Interviewer: This site mixes leucines and aromatic rings, which favor burial, with lysines and glutamates, which need water or a polar partner. How does a binder satisfy both? The target is the addiction module antitoxin RelB from the Microgenomates group, and the binder is a nanobody.

Target sequence: MATKILFHREVEKDLKKLPKNIRERFFKRVKSIGQNPLSGIPLKGEFEGSRKVRLGDYRIVYQFSAKKKLALVYRIESRQGVYKK

Starting nanobody: EVQLQASGGGLVQAGGSLRLSCAASGRISSTATMAWFRQAPGKEREFVTAINLRRGSTSYTDSVKGRFTISRDNAKNTVYLEMNSLKPEDTAVYYCATSDFAFPNGLTHTEAYDYWGQGTQVTVSS

A model of the two together, with the target as the first chain:
Amino acid sequence: MATKILFHREVEKDLKKLPKNIRERFFKRVKSIGQNPLSGIPLKGEFEGSRKVRLGDYRIVYQFSAKKKLALVYRIESRQGVYKK
Amino acid sequence: EVQLQASGGGLVQAGGSLRLSCAASGRISSTATMAWFRQAPGKEREFVTAINLRRGSTSYTDSVKGRFTISRDNAKNTVYLEMNSLKPEDTAVYYCATSDFAFPNGLTHTEAYDYWGQGTQVTVSS
């Protein structure tokens, strides 16, 4: 049985703002999350219980329940760090 | 195997206030989040608010921000919904629910919740 993926409405809005090629890669990466939901890096602090995976200059933040076979993608973040000192 | 008892509903005039309670019992150790949903006649059940039981972080639907406050009492395994400045549009059966998802932001889908209470009616007259 495959993991069901749900998106928060803010993620749906953010996807419309992404370049088309990033949006296509996002859906491929989400499918991979569905097949291996524990592969994401666990987060700490106020995001405890969440995981992240990298997508180029972005990261995808989701929660996963093995009991429910459900992953909830609730955030797409731009990775800050294009300029460093 | 979690039982939820929602209470505190009633009839109130517009602009008034109510406080709902949801008491949890049973095997609550795996419960990370509790939430309130509501359902008006002829409409789908919609998310109102959720709270992480350990950290206290919260999420609210936009139409209730600034008017409703979710809180919890760890000693009683109970969450509360304080509803102020009530409007006729708030009329609904209010349901509480529990989830093992820990981060309440984005927990607006009913599929994310494991156990549901029977609901309590809130009626706001104009």

Designer: It begins mostly with its CDR3 loop, which lays Phe101 and Phe103 across the target's strands and pairs acidic side chains with target Lys4 and Lys68. From CDR2, Arg54 reaches target Glu48. Numbering runs sequentially along each chain, with no antibody scheme. Every structure and binding effect here is computed rather than measured. Each variant is compared with the template, meaning the best design so far.

Interviewer: Is the binder with R55Y+F101Y predicted to be weaker or stronger?

Designer: Weaker. In the template, CDR2's Arg55 skims target Gly45, Glu46 and Glu48, while binder Phe101 nestles among target Gln63, Phe64, Ser65, Lys68 and Leu70. An added hydroxyl might fit poorly there, but the variant has no reliable pose, and neither edit can be blamed alone.

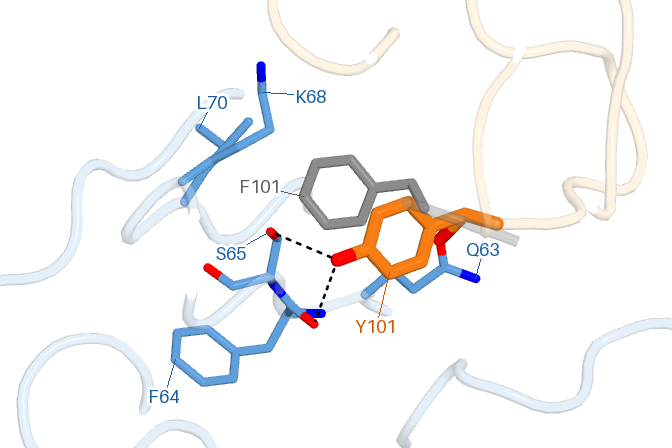
F101Y beside target Gln63, Phe64, Ser65, Lys68 and Leu70, with the old side chain gray, the new one orange and target residues blue. In every panel, a dashed line is a polar contact in that particular model; the description keeps to bonds found in a majority of the models.

Interviewer: Up, down or flat: predicted binding after G106L?

Designer: Down. Gly106 in CDR3 just brushes target His8, Leu72 and Tyr74. Leucine adds bulk and restricts the backbone, which this loop may not accommodate, but the variant's placement is too uncertain to tell.

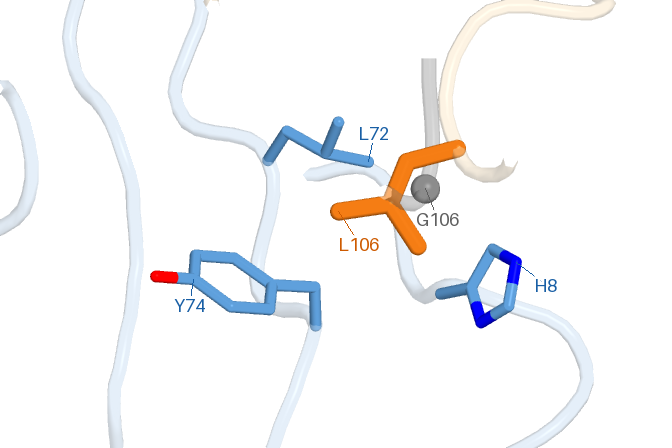
G106L with target His8, Leu72 and Tyr74.

Interviewer: Rate R55K as positive, negative or null for predicted affinity.

Designer: Null, most likely. Where arginine only grazed the target's acidic loop, lysine forms a salt bridge with its Glu48. Meanwhile binder Phe103 loses its packing against target Gln63, so gain and loss may cancel.

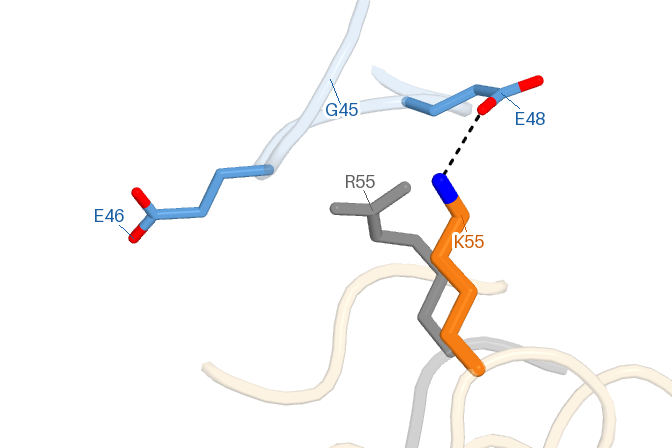
R55K with target Gly45, Glu46 and Glu48.

Interviewer: Is the R55G variant expected to bind the target worse?

Designer: No, about equally. Glycine removes both side chain and charge, leaving no lasting contact. Arginine's light touch on the acidic loop seems to be worth little in this template.

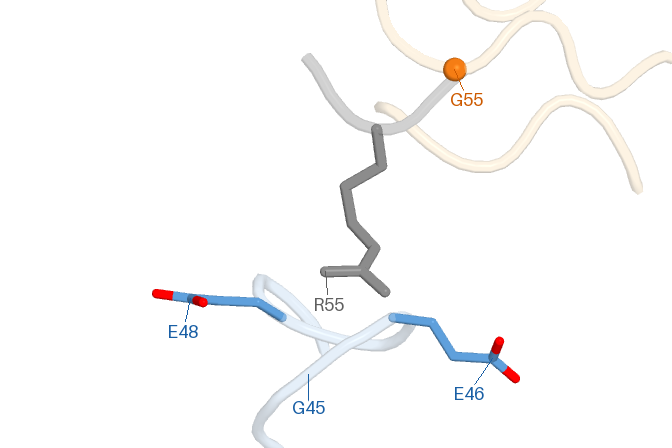
R55G with target Gly45, Glu46 and Glu48.

Interviewer: Weaker or stronger in the predictions: the binder with S30L?

Designer: Neither. At this CDR1 position, neither serine nor leucine keeps in contact with the target, so the added hydrocarbon presumably has nothing to cover.

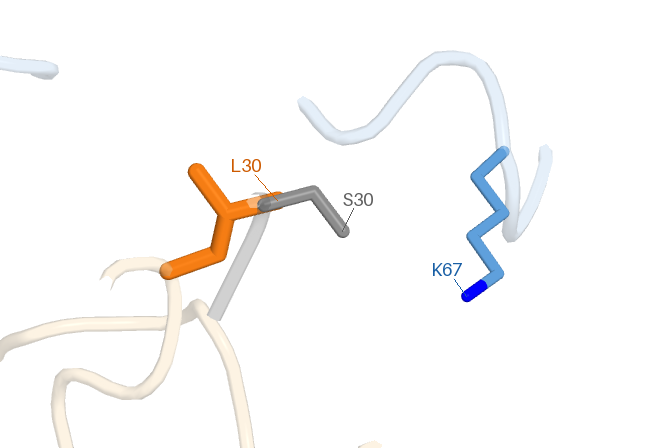
S30L with target Lys67.

Interviewer: Does modelled binding go up, go down or stay flat after N105H+L107I?

Designer: It stays flat. In CDR3, Asn105 lightly meets target His8, Gln63 and Tyr74, and binder Leu107 skims target Gln63 and Leu72. The new histidine rests against His8 and the isoleucine against Leu72. The contacts don't explain why that closer fit brings no gain. The starting design remains the template.

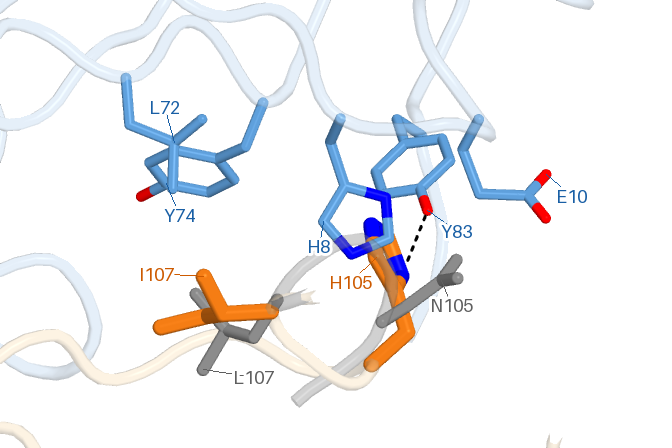
N105H+L107I, with the old binder laid onto the new pose, beside target His8, Glu10, Leu72, Tyr74 and Tyr83.

Interviewer: Positive, negative or null for computed affinity: E111W?

Designer: Negative, most likely. Glu111 in CDR3 forms a salt bridge with target Lys4 and lies against target Leu6. Tryptophan is bulky and cannot supply that charge, either of which could matter, though no dependable pose shows where it goes.

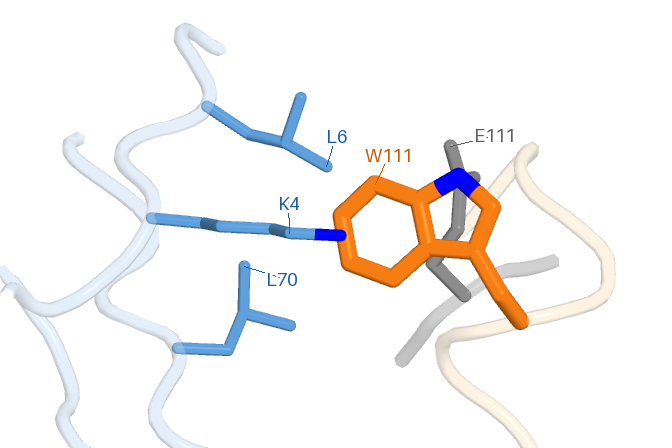
E111W with target Lys4, Leu6 and Leu70.

Interviewer: Is the F103L variant predicted to bind worse?

Designer: No, better. Binder Phe103 touches target Glu46, Phe47, Gln63 and Tyr74, with a backbone hydrogen bond to Gln63. Leucine keeps only the packing against Gln63 and Tyr74, but its CDR3 neighbors gain: Pro104 meets Tyr74, and Asn105 hydrogen-bonds to target His8 and the Tyr74 backbone. A smaller hydrophobic side chain may let the whole loop settle. F103L joins the template.

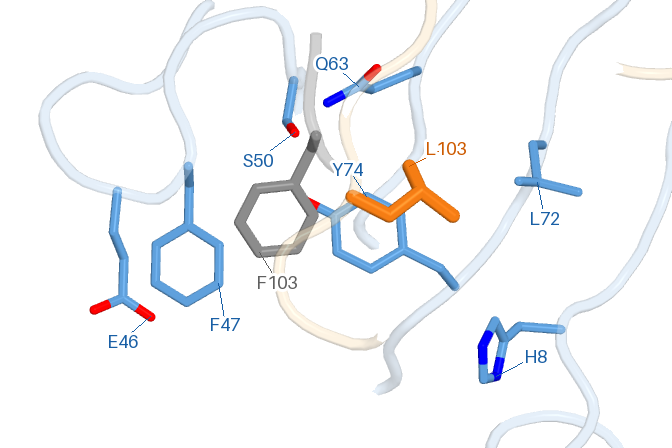
F103L with target His8, Glu46, Phe47, Ser50, Gln63, Leu72 and Tyr74.

Interviewer: Should we expect a weaker or stronger binder with A102T?

Designer: Neither. Ala102 in CDR3 hydrogen-bonds through its backbone to target Gln63. Threonine keeps that bond and adds others to Gln63 and the backbone of target Glu48, but binder Asn105 loses its packing against target Tyr74. The new bonds may only repay that loss and the cost of taking a hydroxyl out of water. The template is unchanged.

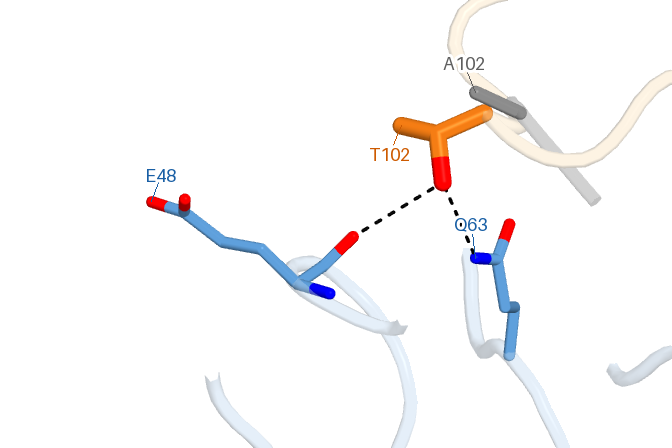
A102T with target Glu48 and Gln63.

Interviewer: Up, down or flat: computed binding after G106V?

Designer: Down. In this template, binder Gly106 makes a backbone hydrogen bond to target His8. Valine trades it for packing against His8 and target Tyr74. Binder Pro104 also parts from target Phe47 and Tyr74, and binder Phe101 from target Lys68, suggesting that the extra bulk unsettles the loop.

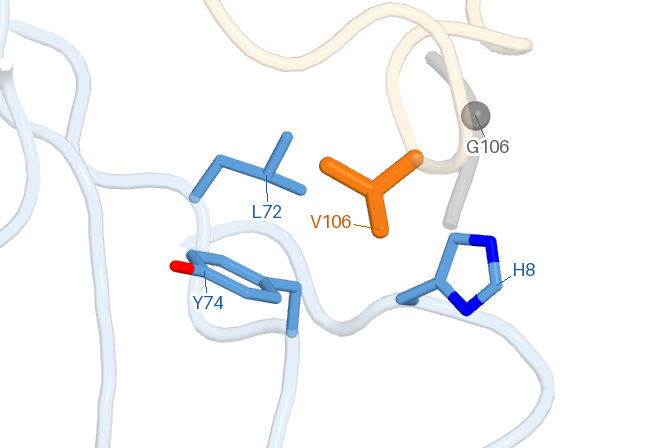
G106V with target His8, Leu72 and Tyr74.

Interviewer: How would you rate A102T+G106V for predicted affinity?

Designer: Positive, most likely. Compared with alanine and glycine, threonine again adds hydrogen bonds to target Glu48 and Gln63, and valine again swaps a hydrogen bond for packing against target His8 and Tyr74. Elsewhere, binder Ser30 gains a hydrogen bond to target Lys67, binder Arg54 a salt bridge to Glu48, and binder Asp114 contact with target Lys68. Binder Leu103 lets go of Gln63, and its neighbor Pro104 of target Phe47 and Tyr74.

Neither edit helps alone, so the credit belongs to the pair. Perhaps threonine anchors the loop in a position that suits valine. Both enter the template.

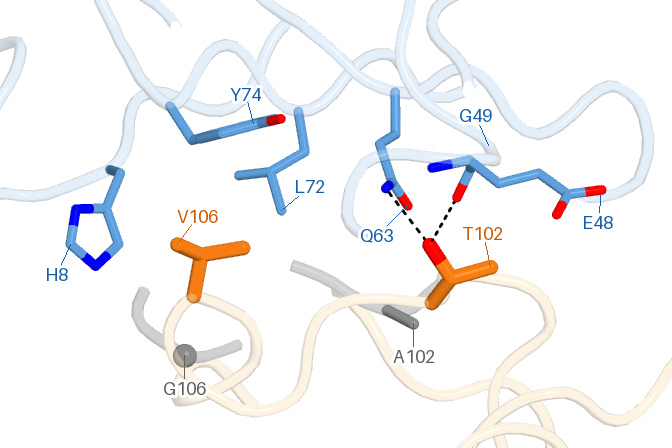
A102T+G106V with target His8, Glu48, Gly49, Gln63, Leu72 and Tyr74.

Interviewer: Is the A112Q variant expected to bind worse?

Designer: Yes, worse. Ala112 in CDR3 grazes target Lys68 and Leu70. Glutamine reaches target Leu72, but binder Ser30 loses its bond to target Lys67, and binder His109 comes off target Leu6. Fitting in a long polar side chain may cost more than its contact returns.

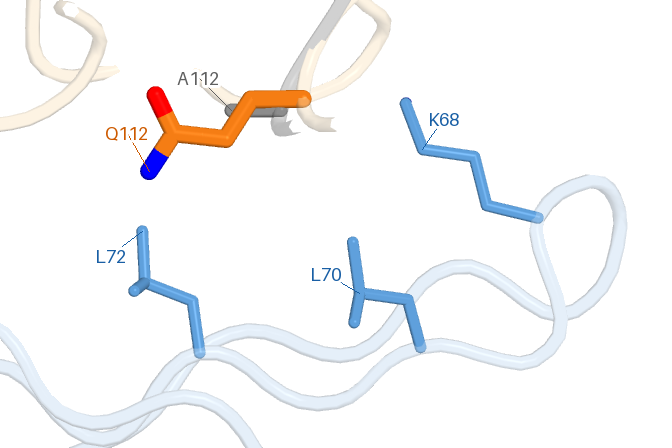
A112Q with target Lys68, Leu70 and Leu72.

Interviewer: Weaker or stronger, as modelled: the binder with R55N?

Designer: Much weaker. Binder Arg55 now lies against target Glu46. Asparagine holds no stable contact, and the salt bridge from binder Arg54 to target Glu48 disappears too. Since glycine is tolerated in the starting design, arginine's value probably depends on the template, mattering once it engages the acidic loop.

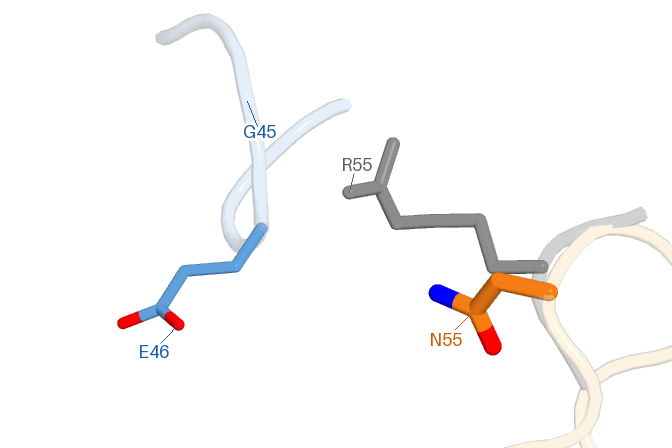
R55N with target Gly45 and Glu46.

Interviewer: Is predicted binding up, down or flat after F101L?

Designer: Down. Binder Phe101 spans target Gln63, Phe64, Ser65, Lys68, Leu70 and Leu72, while leucine retains only Gln63 and Ser65. Binder Leu103 regains Gln63 and binder Val106 picks up Leu72, but apparently that cannot replace the broad ring.

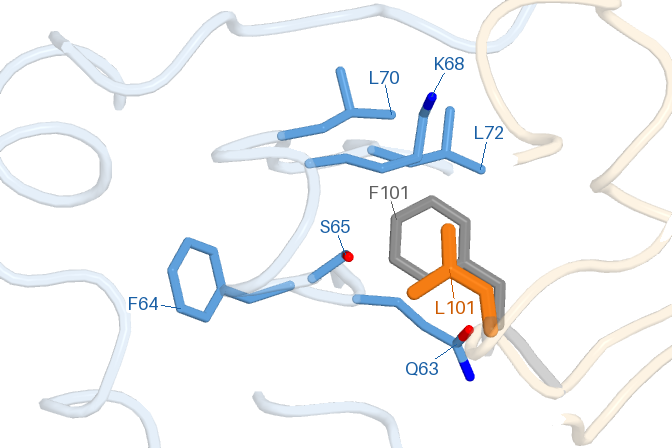
F101L with target Gln63, Phe64, Ser65, Lys68, Leu70 and Leu72.

Interviewer: Rate L103N as positive, negative or null for modelled affinity.

Designer: Strongly negative, most likely. Binder Leu103 sits against target Tyr74, whereas asparagine only skims that ring and target Phe47 and Gln63. Binder Arg55 also loses target Glu46. With the two side chains similar in size, polarity is the likely problem: an amide gives up water here without finding a good partner.

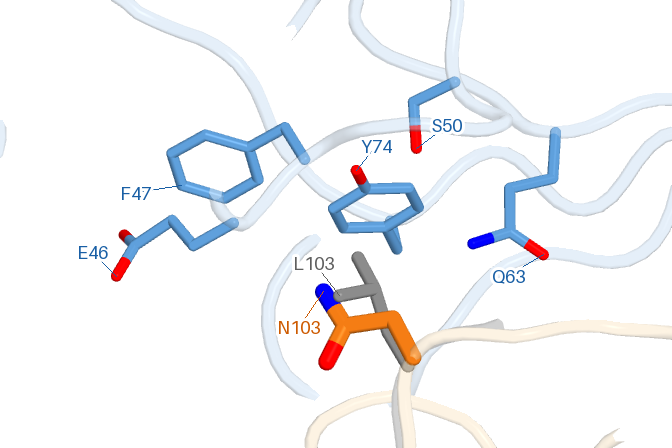
L103N with target Glu46, Phe47, Ser50, Gln63 and Tyr74.

Interviewer: Do the predictions have the D114G variant binding worse?

Designer: Yes, worse. Asp114 in CDR3 rests against target Lys67 and Lys68 and forms a salt bridge with the latter. Glycine hardly reaches Lys68, and binder Ser30 loses its bond to Lys67. These lysines appear to favor an acidic partner, though added loop flexibility could also contribute.

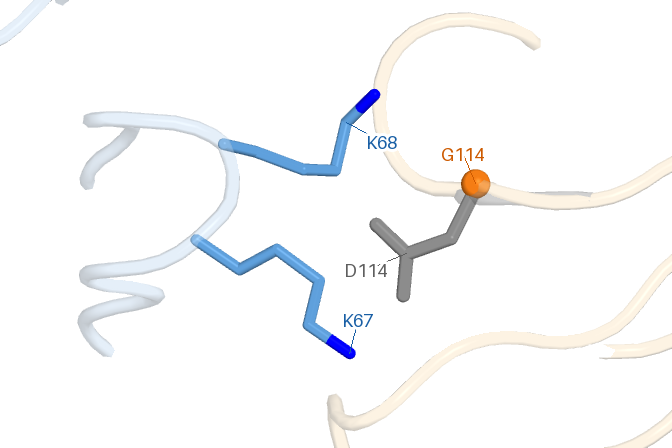
D114G with target Lys67 and Lys68.

Interviewer: Is the binder with A112T computed to be weaker or stronger?

Designer: Stronger. In place of alanine's faint contact with target Lys68 and Leu70, threonine settles against target Leu72 with nothing lost elsewhere. Glutamine reaches the same leucine but disturbs other contacts, so compactness seems to be the advantage. A112T goes into the template.

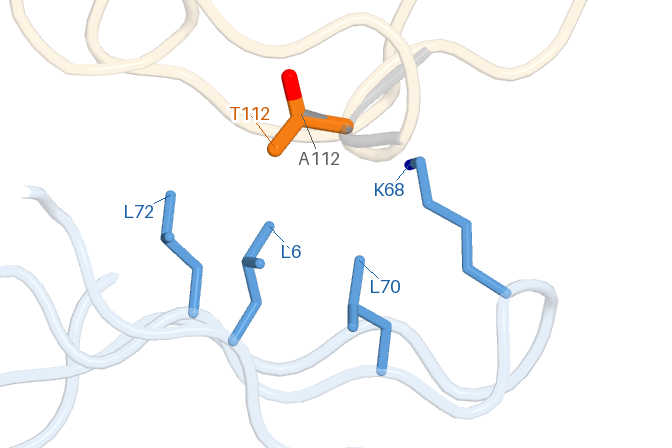
A112T with target Leu6, Lys68, Leu70 and Leu72.

Interviewer: Up, down or flat: expected binding after H109S?

Designer: Flat. His109 in CDR3 leans on target Leu6, which serine scarcely reaches. Binder Glu111 gains contact with that leucine, perhaps making up the difference. The template keeps histidine.

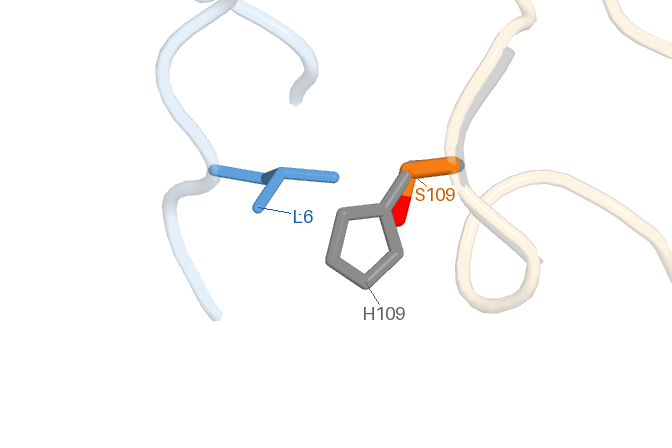
H109S with target Leu6.

Interviewer: Which design comes out best overall?

Designer: The one carrying A102T+F103L+G106V+A112T. It is predicted to bind far better than the starting nanobody, and its interface is modelled with confidence.

Final nanobody: EVQLQASGGGLVQAGGSLRLSCAASGRISSTATMAWFRQAPGKEREFVTAINLRRGSTSYTDSVKGRFTISRDNAKNTVYLEMNSLKPEDTAVYYCATSDFTLPNVLTHTETYDYWGQGTQVTVSS

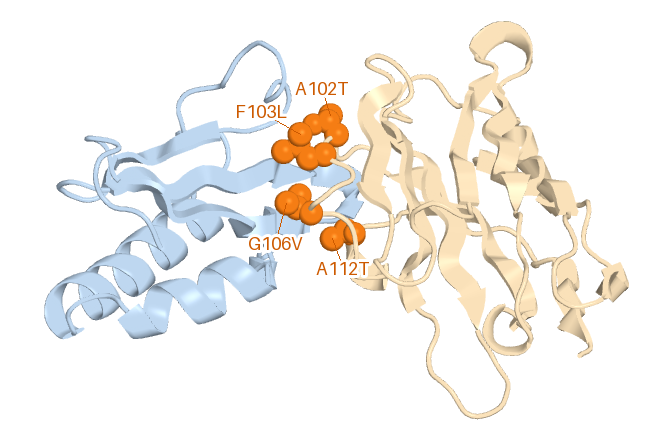
The whole final complex, with the target pale blue, the binder pale orange and the side chains that differ from the start as orange spheres.

Interviewer: So what does this target want from a binder?

Designer: The predictions favor a closely fitted, largely hydrophobic CDR3 over the target's strands. That means a broad phenylalanine at binder position 101, covering target Phe64, Leu70 and Leu72, and a smaller leucine at 103 against target Tyr74. Binder Thr102 and Val106 are favored together, one hydrogen-bonding to target Glu48 and Gln63, the other covering target His8 and Tyr74. A compact threonine at binder position 112 adds contact with Leu72.

Around that center they favor complementary charges. Binder Asp100 and Asp114 meet target Lys68, with Asp114 also reaching target Lys67, and binder Glu111 pairs with target Lys4. Binder Arg54 and Arg55 face target Glu48 and Glu46. Binder positions 30, 105, 107 and 109 tolerate the substitutions tried.

The predictions argue against shrinking the ring at 101 to leucine, putting an amide at 103 or 112, enlarging 106 on its own, removing the acids at 111 or 114, or swapping Arg55 for asparagine once it engages the target. They also favor judging each edit in its template, since a new contact can cost others elsewhere, and edits that bring nothing separately can help together.